# Building a minibinder against the PTS fructose transporter subunit IIA of Mycoplasmatota

The target is the PTS fructose transporter subunit IIA from Mycoplasmatota: MTIHDLIHPGYIQLDLVAQTKMDVIDQMIDILHQHQAIDDIKGFKDDVLDRESISSTGIGFGIGIPHAKSTHVKIPSLIFAKSKEGVPFDSFDGKDAHLFFLIAMPEDGTNAHLKVLAMLSRKLMYEDYRQALFEAKTIEETLDLIYTMNY

The binder is a 66-residue minibinder, and its starting sequence is: MTKEEREMMIRDSLIYARLVFGAKYDIEKATDKQLEVMYYMVYGDDAEEKFGLTANEMVEFVRMGQ

Co-folded model of the target and the binder:
């Protein structure tokens, strides 16, 4: 499984308009459902919120990474969204988040989600990478940046 | 592990640590061996083979003492 299998052009929202953490999560889950990656919006949302209740996925640096392993996931998926104005996301550094990655993984007895988190972590620790994602203006530019995570 | 290597591993693993181990995990208190395991989980190809541990066992080992 590579990053190319997880994220496609329709999975990218360059101008997310959201006021709350829940609004971000709702809009990103709607993208999954529109692409038939999940079969139950409420069920998958419950699983994301269960994970979020352990500790916030607002990890600082302007980043939020809501995620779940869930029986409702049909197609392993990564959704990317960007908010120019920022959204409160209960972040570790007390600041708004602007870059969002939602990870939807099936409940298949593996720890494949840890590998996806590792791929994101390796790239998102670099400020110039985060800034490039923030400044990207097209879906193609954004995908080109995200597809470097395979290495 | 040198001090420079330790500082690099802490910096480069911070996001992963926040995602997998959460807000109460103090990466500055991790032992050298715990940092090595965590770093290889983030950057290595075959961490389970290298350490002879499952992914869940590695998570438990890194969390130990927190």
């Amino acid at each position: 499984m590579t990053i190319h299998d997880l994220i496609h052009p329709g999975y990218i929202q360059l101008d997310l308009v959201a006021q709350t953490k829940m609004d971000v999560i709702d809009q990103m889950i709607d993208i999954l459902h529109q692409h038939q990656a999940i079969d139950d919006i409420k069920g998958f949302k419950d699983d994301v919120l269960d994970r979020e209740s352990i500790s916030s996925t607002g990890i600082g640096f302007g980043i939020g990474i809501p995620h779940a392993k869930s029986t409702h996931v049909k197609i392993p998926s990564l959704i990317f969204a960007k908010s120019k104005e920022g959204v409160p996301f209960d972040s570790f550094d007390g600041k708004d988040a602007h870059l969002f990655f939602l990870i939807a993984m099936p409940e298949d007895g593996t720890n494949a989600h840890l590998k996806v988190l590792a791929m994101l972590s390796r790239k998102l620790m670099y400020e110039d990478y985060r800034q490039a994602l923030f400044e990207a203006k097209t879906i193609e530019e954004t995908l080109d940046l995200i597809y470097t995570m395979n290495y | 592990m040198t001090k420079e290597e330790r500082e690099m591993m802490i910096r480069d693993s911070l996001i992963y640590a926040r995602l997998v181990f959460g807000a109460k995990y103090d990466i500055e208190k991790a032992t050298d061996k715990q940092l090595e395991v965590m770093y290889y989980m983030v950057y290595g190809d075959d961490a389970e083979e290298k350490f002879g541990l499952t992914a869940n066992e590695m998570v438990e080992f890194v969390r130990m003492g927190q």

All structures and binding outcomes described here are computed predictions; none has been measured in the laboratory.

## Helix 1 and helix 4, near Met125 and Leu114

What happens when two binder positions take on large aromatic side chains at once? The first candidate carries p.Asp12Trp/p.Val59Phe, with Asp12 in helix 1 and Val59 in helix 4. The template, meaning the best design so far, is here the starting design.

Result: this candidate is a far poorer predicted binder, and the template stays as it was. Asp12 packs against the target's Met125, and Trp12 keeps that contact while adding Tyr126. Val59 only grazes the target's Leu114, and Phe59 makes no steady contact at all. The loss of so slight a touch doesn't account for so large a drop, and the pair leaves open which mutation is responsible.

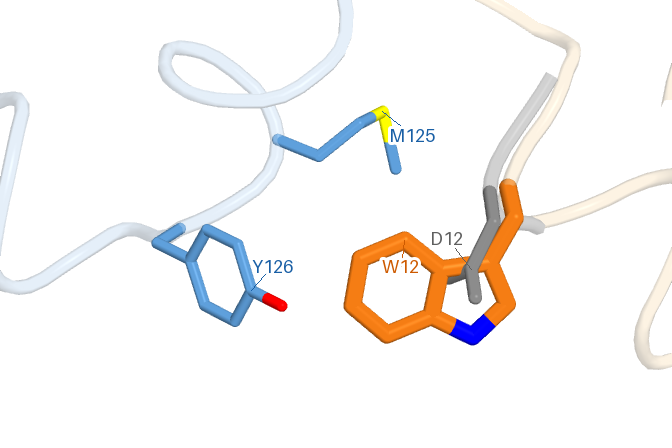
Close-up of p.Asp12Trp, with the old side chain in gray, the new one in orange and the target's Met125 and Tyr126 in blue. The close-ups each come from a single predicted structure, whose polar contacts are dashed; only those that persist from model to model count as bonds in the text.

## The end of helix 1 and the loop that follows

Can a charge be moved from the helix to the loop? The next candidate, p.Arg18Ala/p.Ala23Lys, removes a positive side chain near the end of helix 1 and adds one in the loop just after it.

Result: the pair is a better predicted binder and becomes the new template. Arg18 hydrogen-bonds through its side chain to the backbone of the target's Ile59 and packs on Ile59 and Phe92. Ala18 gives up the hydrogen bond but keeps the packing. Lys23 still rests on Phe92, as Ala23 does, and its backbone now hydrogen-bonds to the target's Ser55. Elsewhere, the binder's unchanged Asn56 gains a hydrogen bond to the target's Asn111. A small nonpolar side chain probably suits the surface of Ile59 and Phe92 well enough, though the two mutations are not separated.

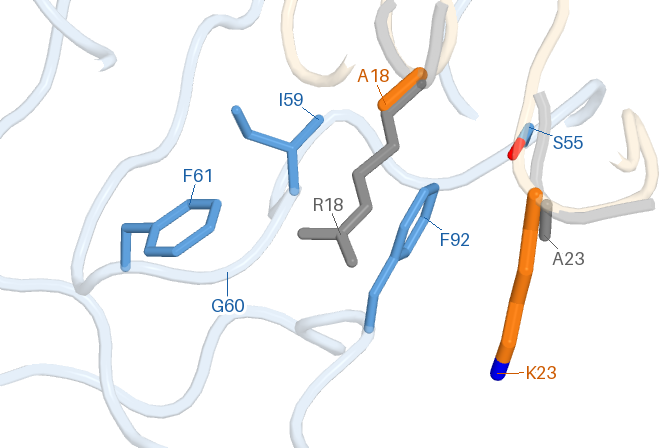
Close-up of p.Arg18Ala/p.Ala23Lys beside the target's Ser55, Ile59, Gly60, Phe61 and Phe92.

Does position 23 need a charged residue, or would a greasy one do? This candidate makes a single change in the loop, p.Lys23Leu.

Result: it is a far poorer predicted binder, so Lys23 stays. In the template, the backbone of Lys23 bonds to Ser55 and the residue packs on Phe92. With Leu23 the model no longer settles on a reliable placement, so there are no new contacts to compare. Leucine could in principle pack on a phenylalanine, and the contacts don't explain why the change costs so much.

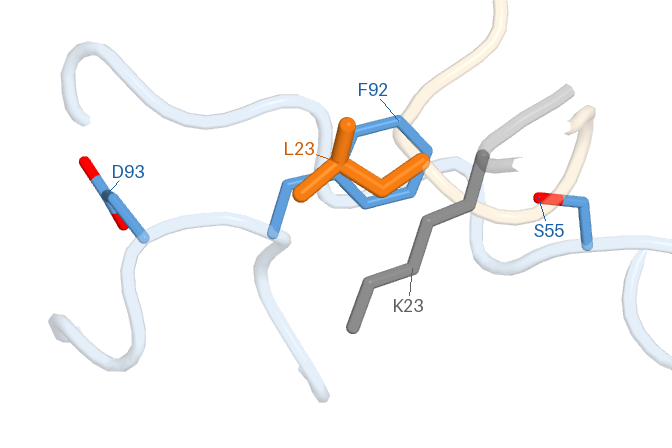
Close-up of p.Lys23Leu, laid onto the earlier design's pose, with the target's Ser55, Phe92 and Asp93.

What if the charge at position 23 is reversed instead? The candidate p.Lys23Asp/p.Lys33Glu swaps positive for negative twice, once in the loop and once in helix 2.

Result: this is a poorer predicted binder, and the template is kept. Asp23 still packs on Phe92, but the backbone hydrogen bond to Ser55 is gone. Position 33 has no steady contact with the target before or after. Losing the bond to Ser55 may contribute to the decline, but the charge change at position 33 can't be ruled out.

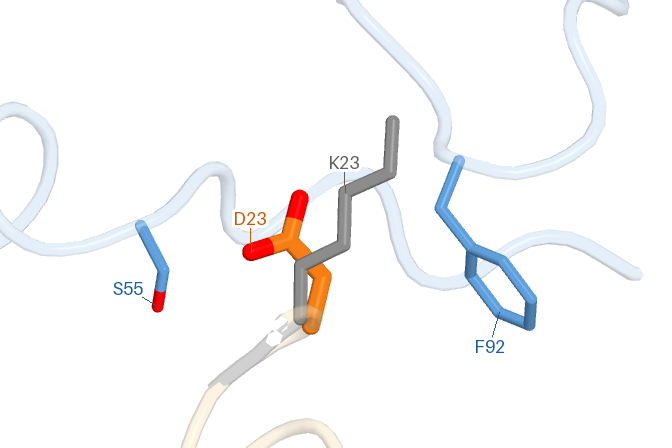
Close-up of p.Lys23Asp beside the target's Ser55 and Phe92.

## Helix 2, beside Arg122

Is there room for a much larger side chain where helix 2 meets the target? The candidate p.Val42Trp tests this.

Result: it is a far poorer predicted binder and is not carried forward. Val42 packs on the target's Arg122 and hydrogen-bonds to it through its own backbone. Once tryptophan takes its place, the predicted complex loses its reliable arrangement. Tryptophan is far bulkier than valine, so a clash of size is a reasonable inference, though with no dependable pose it can't be checked.

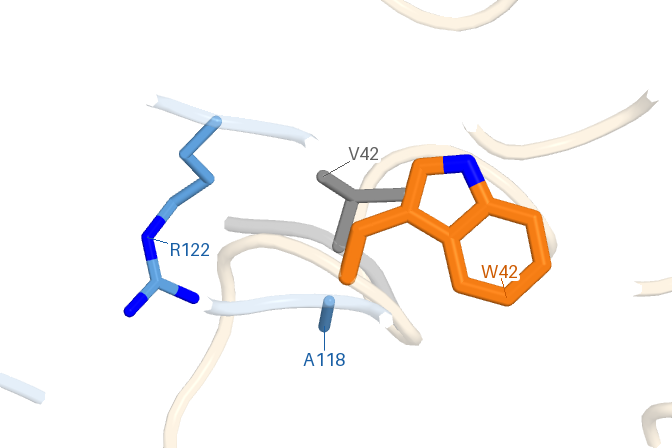
Close-up of p.Val42Trp, laid onto the earlier design's pose, with the target's Ala118 and Arg122.

## Helix 1 against Ala118, and the loop after helix 2

Does the hydroxyl of Tyr16 matter, and can the loop after helix 2 reach the target? The candidate p.Tyr16Phe/p.Gly44Tyr asks both at once, the first in helix 1 and the second in that loop.

Result: the double mutant is a better predicted binder and becomes the template. Tyr16 packs on the target's Leu117, Ala118 and Ser121; Phe16 is left with Ala118 alone, while its backbone keeps a hydrogen bond to Ser121. Tyr44 lightly touches the target's Tyr151, where Gly44 has no steady contact. Next to it, the binder's Asp45 gains a salt bridge with Lys115 and packs on Tyr151, while Asp12 loses its packing on Met125. The new salt bridge pairs opposite charges and may well help, but the gain can't be assigned to either mutation.

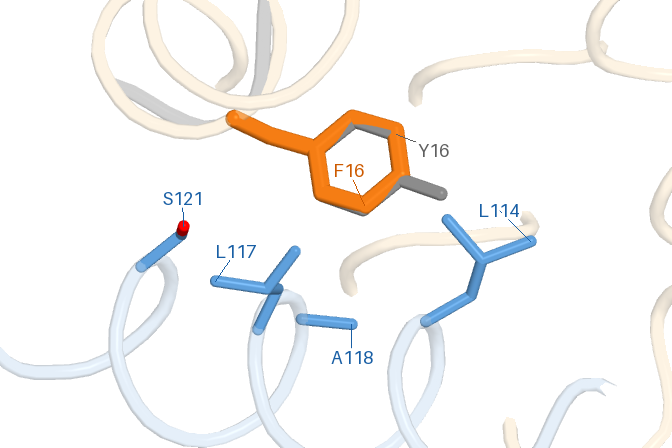
Close-up of p.Tyr16Phe beside the target's Leu114, Leu117, Ala118 and Ser121.

## Helix 4 at Asn111, and the start of helix 1

Would a negative charge in helix 4 change anything near the target's Asn111? The candidate is p.Asn56Glu.

Result: its predicted binding is about the same, and the template remains. In this template Asn56 makes only glancing contact with Asn111, and Glu56 does no more. So light a contact probably leaves little to win or lose.

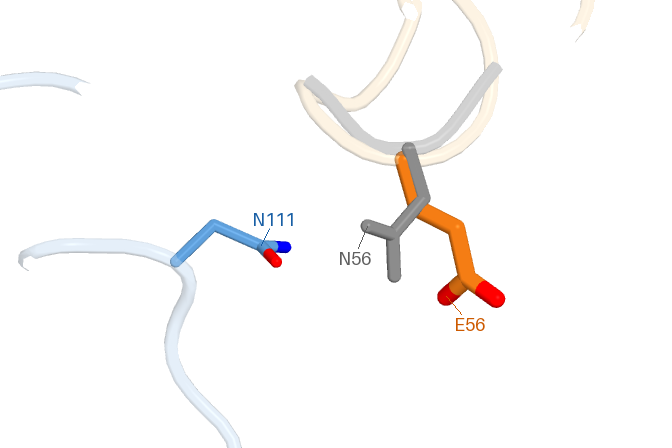
Close-up of p.Asn56Glu beside the target's Asn111.

Can position 12 do more with a long, flexible, nonpolar side chain? Here the candidate is p.Asp12Met, near the start of helix 1.

Result: there is no real change in predicted binding, and Asp12 stays for now. Asp12 skims the target's Met125 and Tyr126, whereas Met12 packs firmly on both. The extra contact brings no predicted benefit, and the contacts themselves don't show what offsets it.

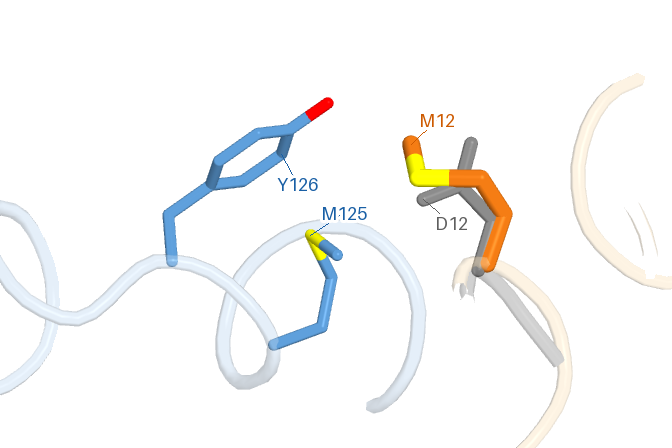
Close-up of p.Asp12Met beside the target's Met125 and Tyr126.

## Helix 2 and its neighboring loop

Is the hydroxyl of Tyr43 needed against Arg122? The candidate p.Tyr43Phe/p.Asn56Arg removes it from helix 2 and also places a positive charge in helix 4.

Result: the candidate is level with the template, which is kept. Phe43 packs on Arg122 just as Tyr43 does, and Arg56 touches Asn111 as lightly as Asn56. The binder's Leu14 also gains packing on the target's Phe61. The aromatic ring, which both residues share, is probably what counts at position 43, although a paired test could hide two small effects that cancel.

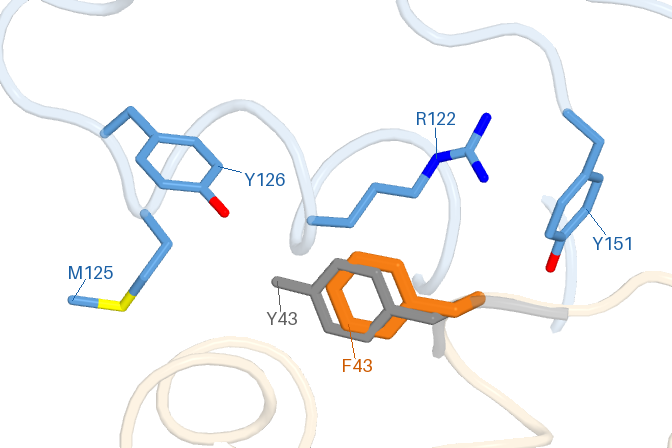
Close-up of p.Tyr43Phe beside the target's Arg122, Met125, Tyr126 and Tyr151.

Does the loop residue next door have to be aromatic as well? The candidate p.Tyr43Phe/p.Tyr44Ile keeps a ring at position 43 and drops the one at position 44.

Result: predicted binding again holds steady, and the template does not change. Phe43 still packs on Arg122, and Ile44 brushes Tyr151 no more and no less than Tyr44. With such a faint contact, the kind of side chain at position 44 seems to matter little.

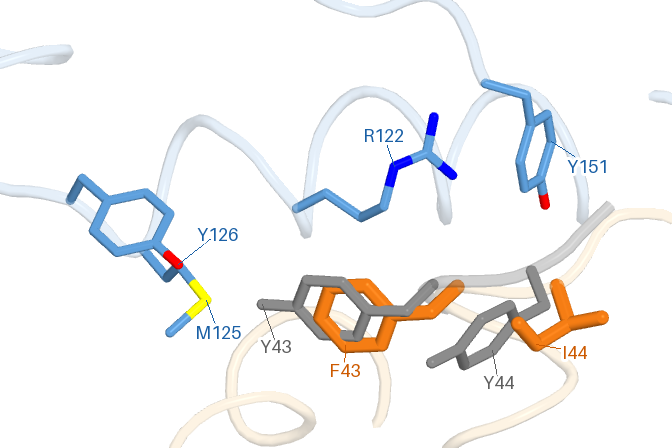
Close-up of p.Tyr43Phe/p.Tyr44Ile beside the target's Arg122, Met125, Tyr126 and Tyr151.

## The middle of helix 1

How does the center of helix 1 respond to a charge? In the candidate p.Ile15Glu/p.Asn56Gln, Ile15 becomes negative while helix 4 takes a modest polar swap.

Result: this is a far poorer predicted binder, and the template stands. Ile15 packs on five target residues: Ile59, Phe61, Ser121, Leu124 and Met125. The mutant has no dependable predicted pose, so its contacts can't be read. Putting a charge among mostly nonpolar neighbors is the likelier cause, since position 56 accepts other changes without harm, but this pair doesn't prove it.

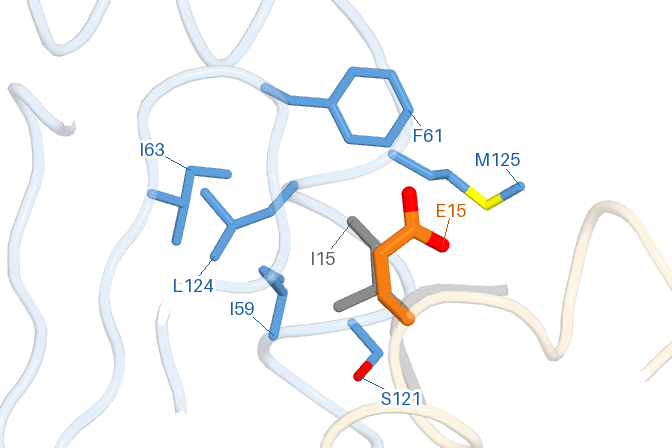
Close-up of p.Ile15Glu beside the target's Ile59, Phe61, Ile63, Ser121, Leu124 and Met125.

Will the same spot take a different nonpolar side chain? The candidate p.Ile15Met/p.Lys23Asp pairs that question with a return to aspartate in the loop.

Result: the pair is about as good a predicted binder as the template, which is retained. Met15 keeps all five contacts of Ile15 and adds the target's Ile63. Asp23 holds on to Phe92 but loses the backbone bond to Ser55, and Phe16 loses its own backbone bond to Ser121. Methionine is nonpolar like isoleucine, which probably explains why it fits. Whether it offsets a cost at position 23 is unknown.

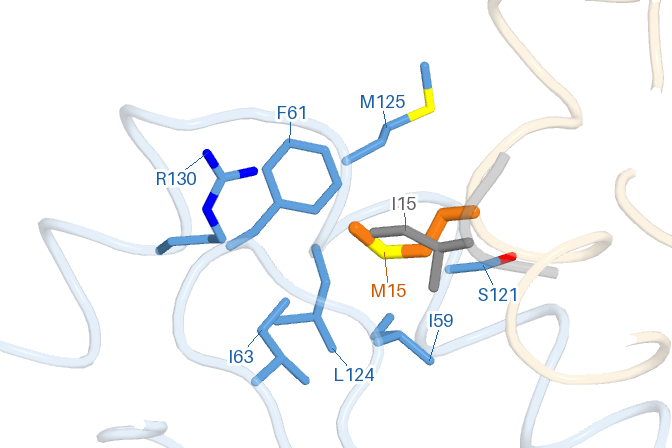
Close-up of p.Ile15Met beside the target's Ile59, Phe61, Ile63, Ser121, Leu124, Met125 and Arg130.

Is any nonpolar residue good enough at position 16, or does the ring matter? The candidate p.Phe16Leu changes that residue alone.

Result: it is a far poorer predicted binder, so Phe16 remains. Leu16 packs on both Leu117 and Ala118, one residue more than Phe16, but the backbone hydrogen bond to Ser121 disappears. Farther off, Lys23 loses its bond to Ser55 and Asp45 its packing on Tyr151. Leucine is nonpolar but not aromatic, so the missing ring is a plausible cause.

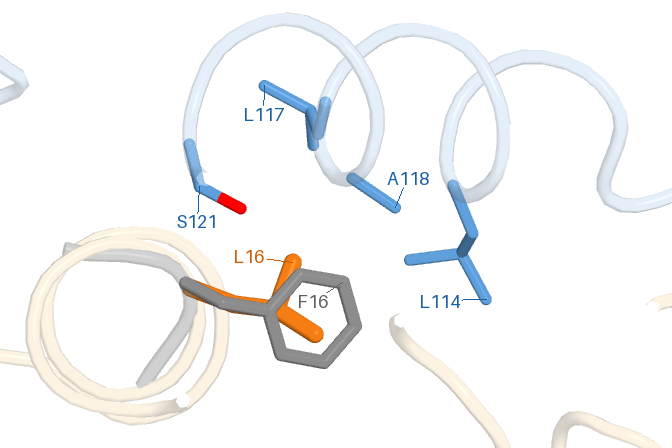
Close-up of p.Phe16Leu beside the target's Leu114, Leu117, Ala118 and Ser121.

Can helix 1 gain a polar contact without losing its grip? The candidate p.Ile15Leu/p.Leu19Gln makes a subtle change of shape at one position and brings in an amide at the other.

Result: the double mutant is a poorer predicted binder and is set aside. Leu15 touches the same five residues as Ile15. Gln19 keeps the backbone hydrogen bond to the target's Arg51 and the packing on Ile59, Ile65 and Leu117, then adds packing on Thr57 and a side-chain hydrogen bond to that residue's backbone. Lys23, however, loses its bond to Ser55. A polar amide among nonpolar neighbors may cost more than the new bond returns, but Leu15 could share the blame.

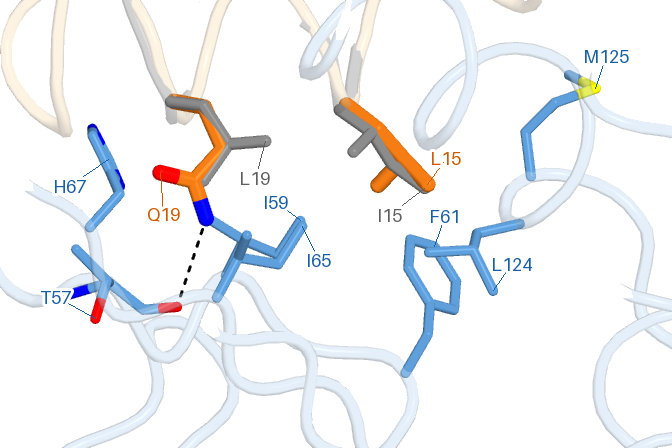
Close-up of p.Ile15Leu/p.Leu19Gln beside the target's Thr57, Ile59, Phe61, Ile65, His67, Leu124 and Met125.

Could extra bulk in helix 4 make leucine workable at position 16? The candidate p.Phe16Leu/p.Ala55Val tries the two together.

Result: this too is a far poorer predicted binder, and the template is unchanged. Leu16 now packs on Leu117 but not Ala118, and its backbone keeps the bond to Ser121. Val55 holds Asn111, as Ala55 does, and adds Leu114. Asp12 regains packing on Met125, but Val20 loses Leu114 and Asp45 loses its salt bridge with Lys115. Since the bond to Ser121 survives here, its loss can't be the whole story for leucine; the absent aromatic ring fits both results.

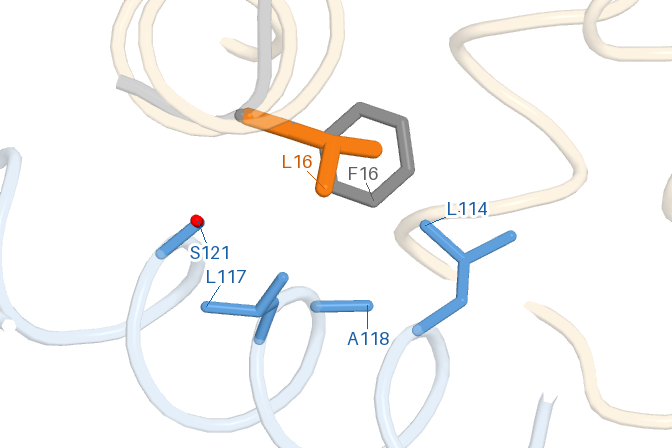
Close-up of p.Phe16Leu, from the candidate that also carries p.Ala55Val, beside the target's Leu114, Leu117, Ala118 and Ser121.

## The two ends of helix 1

What do the outer edges of this helix tolerate? The candidate p.Arg11Met/p.Gly22Asp changes a residue near its start and another in the loop beyond its end.

Result: it is a poorer predicted binder, and the template carries on. Arg11 packs on Met125, while Met11 hardly reaches it. Gly22 lightly touches Ser55 and Phe92, and Asp22 instead touches Ile54 and Ser55. Asn56 gains packing on Asn111, but neighboring Lys23 loses both its bond to Ser55 and its packing on Phe92. Adding a charged side chain right beside Lys23 may disturb it, though Met11 could also contribute.

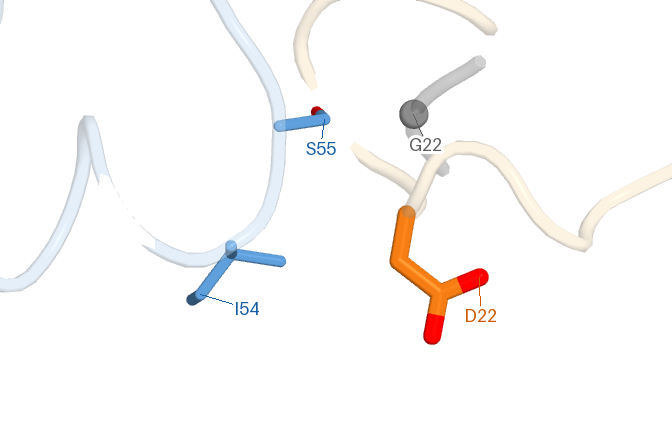
Close-up of p.Gly22Asp beside the target's Ile54 and Ser55.

What if position 12 has no side chain at all? The candidate is p.Asp12Gly.

Result: it is a better predicted binder and replaces the template. Asp12 lightly touches Met125 and Tyr126; Gly12 keeps only the faint contact with Met125. Meanwhile the binder's Leu14 gains packing on Met125. Removing the charged side chain may favor this nonpolar contact, an inference the model can't confirm.

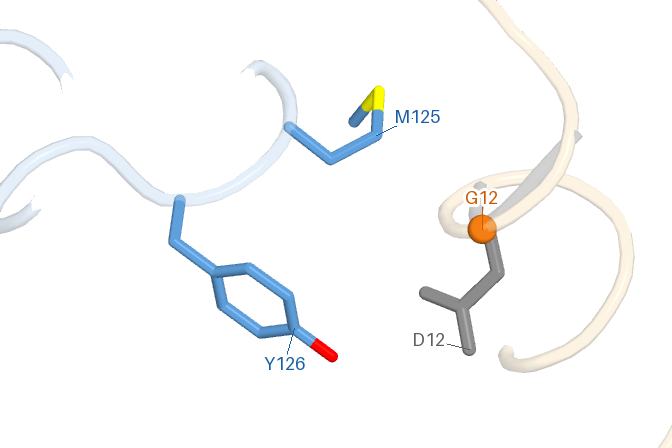
Close-up of p.Asp12Gly beside the target's Met125 and Tyr126.

## The final design

This last candidate is the best overall. It combines p.Asp12Gly, p.Tyr16Phe, p.Arg18Ala, p.Ala23Lys and p.Gly44Tyr, and is a far better predicted binder than the starting design. Its sequence is: MTKEEREMMIRGSLIFAALVFGKKYDIEKATDKQLEVMYYMVYYDDAEEKFGLTANEMVEFVRMGQ

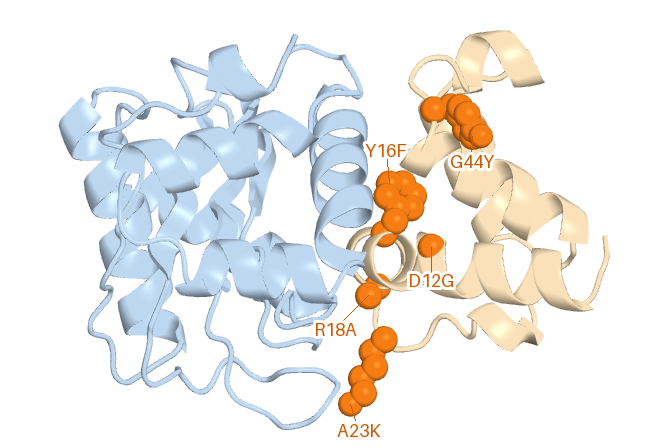
The whole final complex, with the target in pale blue, the binder in pale orange and the side chains that differ from the start as orange spheres.

## What this target wants from a binder

The predictions favor a helix 1 that presents a nonpolar face to the target. Position 15 sits among Ile59, Phe61, Ser121, Leu124 and Met125 and calls for a nonpolar side chain: isoleucine serves well and methionine appears tolerated, while glutamate came with a collapse in a paired test. Position 16 favors phenylalanine; leucine fails there both alone and in company. Leucine suits position 19, against Ile59, Ile65 and Leu117, and glutamine is doubtful. Alanine at position 18 is enough to pack on Ile59 and Phe92, although it was tested only together with Lys23.

At position 12, less is more: glycine is favored over aspartate, methionine adds contact without benefit, and tryptophan appeared in a much poorer pair. In the loop, lysine at position 23 is the safest choice, near Ser55 and Phe92. Leucine there is strongly disfavored, and aspartate gives mixed results in pairs.

On helix 2, a compact valine at position 42 and an aromatic residue at position 43 suit Arg122, and tryptophan at position 42 is best avoided. Asp45 is worth keeping for its predicted salt bridge with Lys115, though it was never mutated itself. Positions 44 and 56 are forgiving, which makes them reasonable places to adjust other properties of the binder.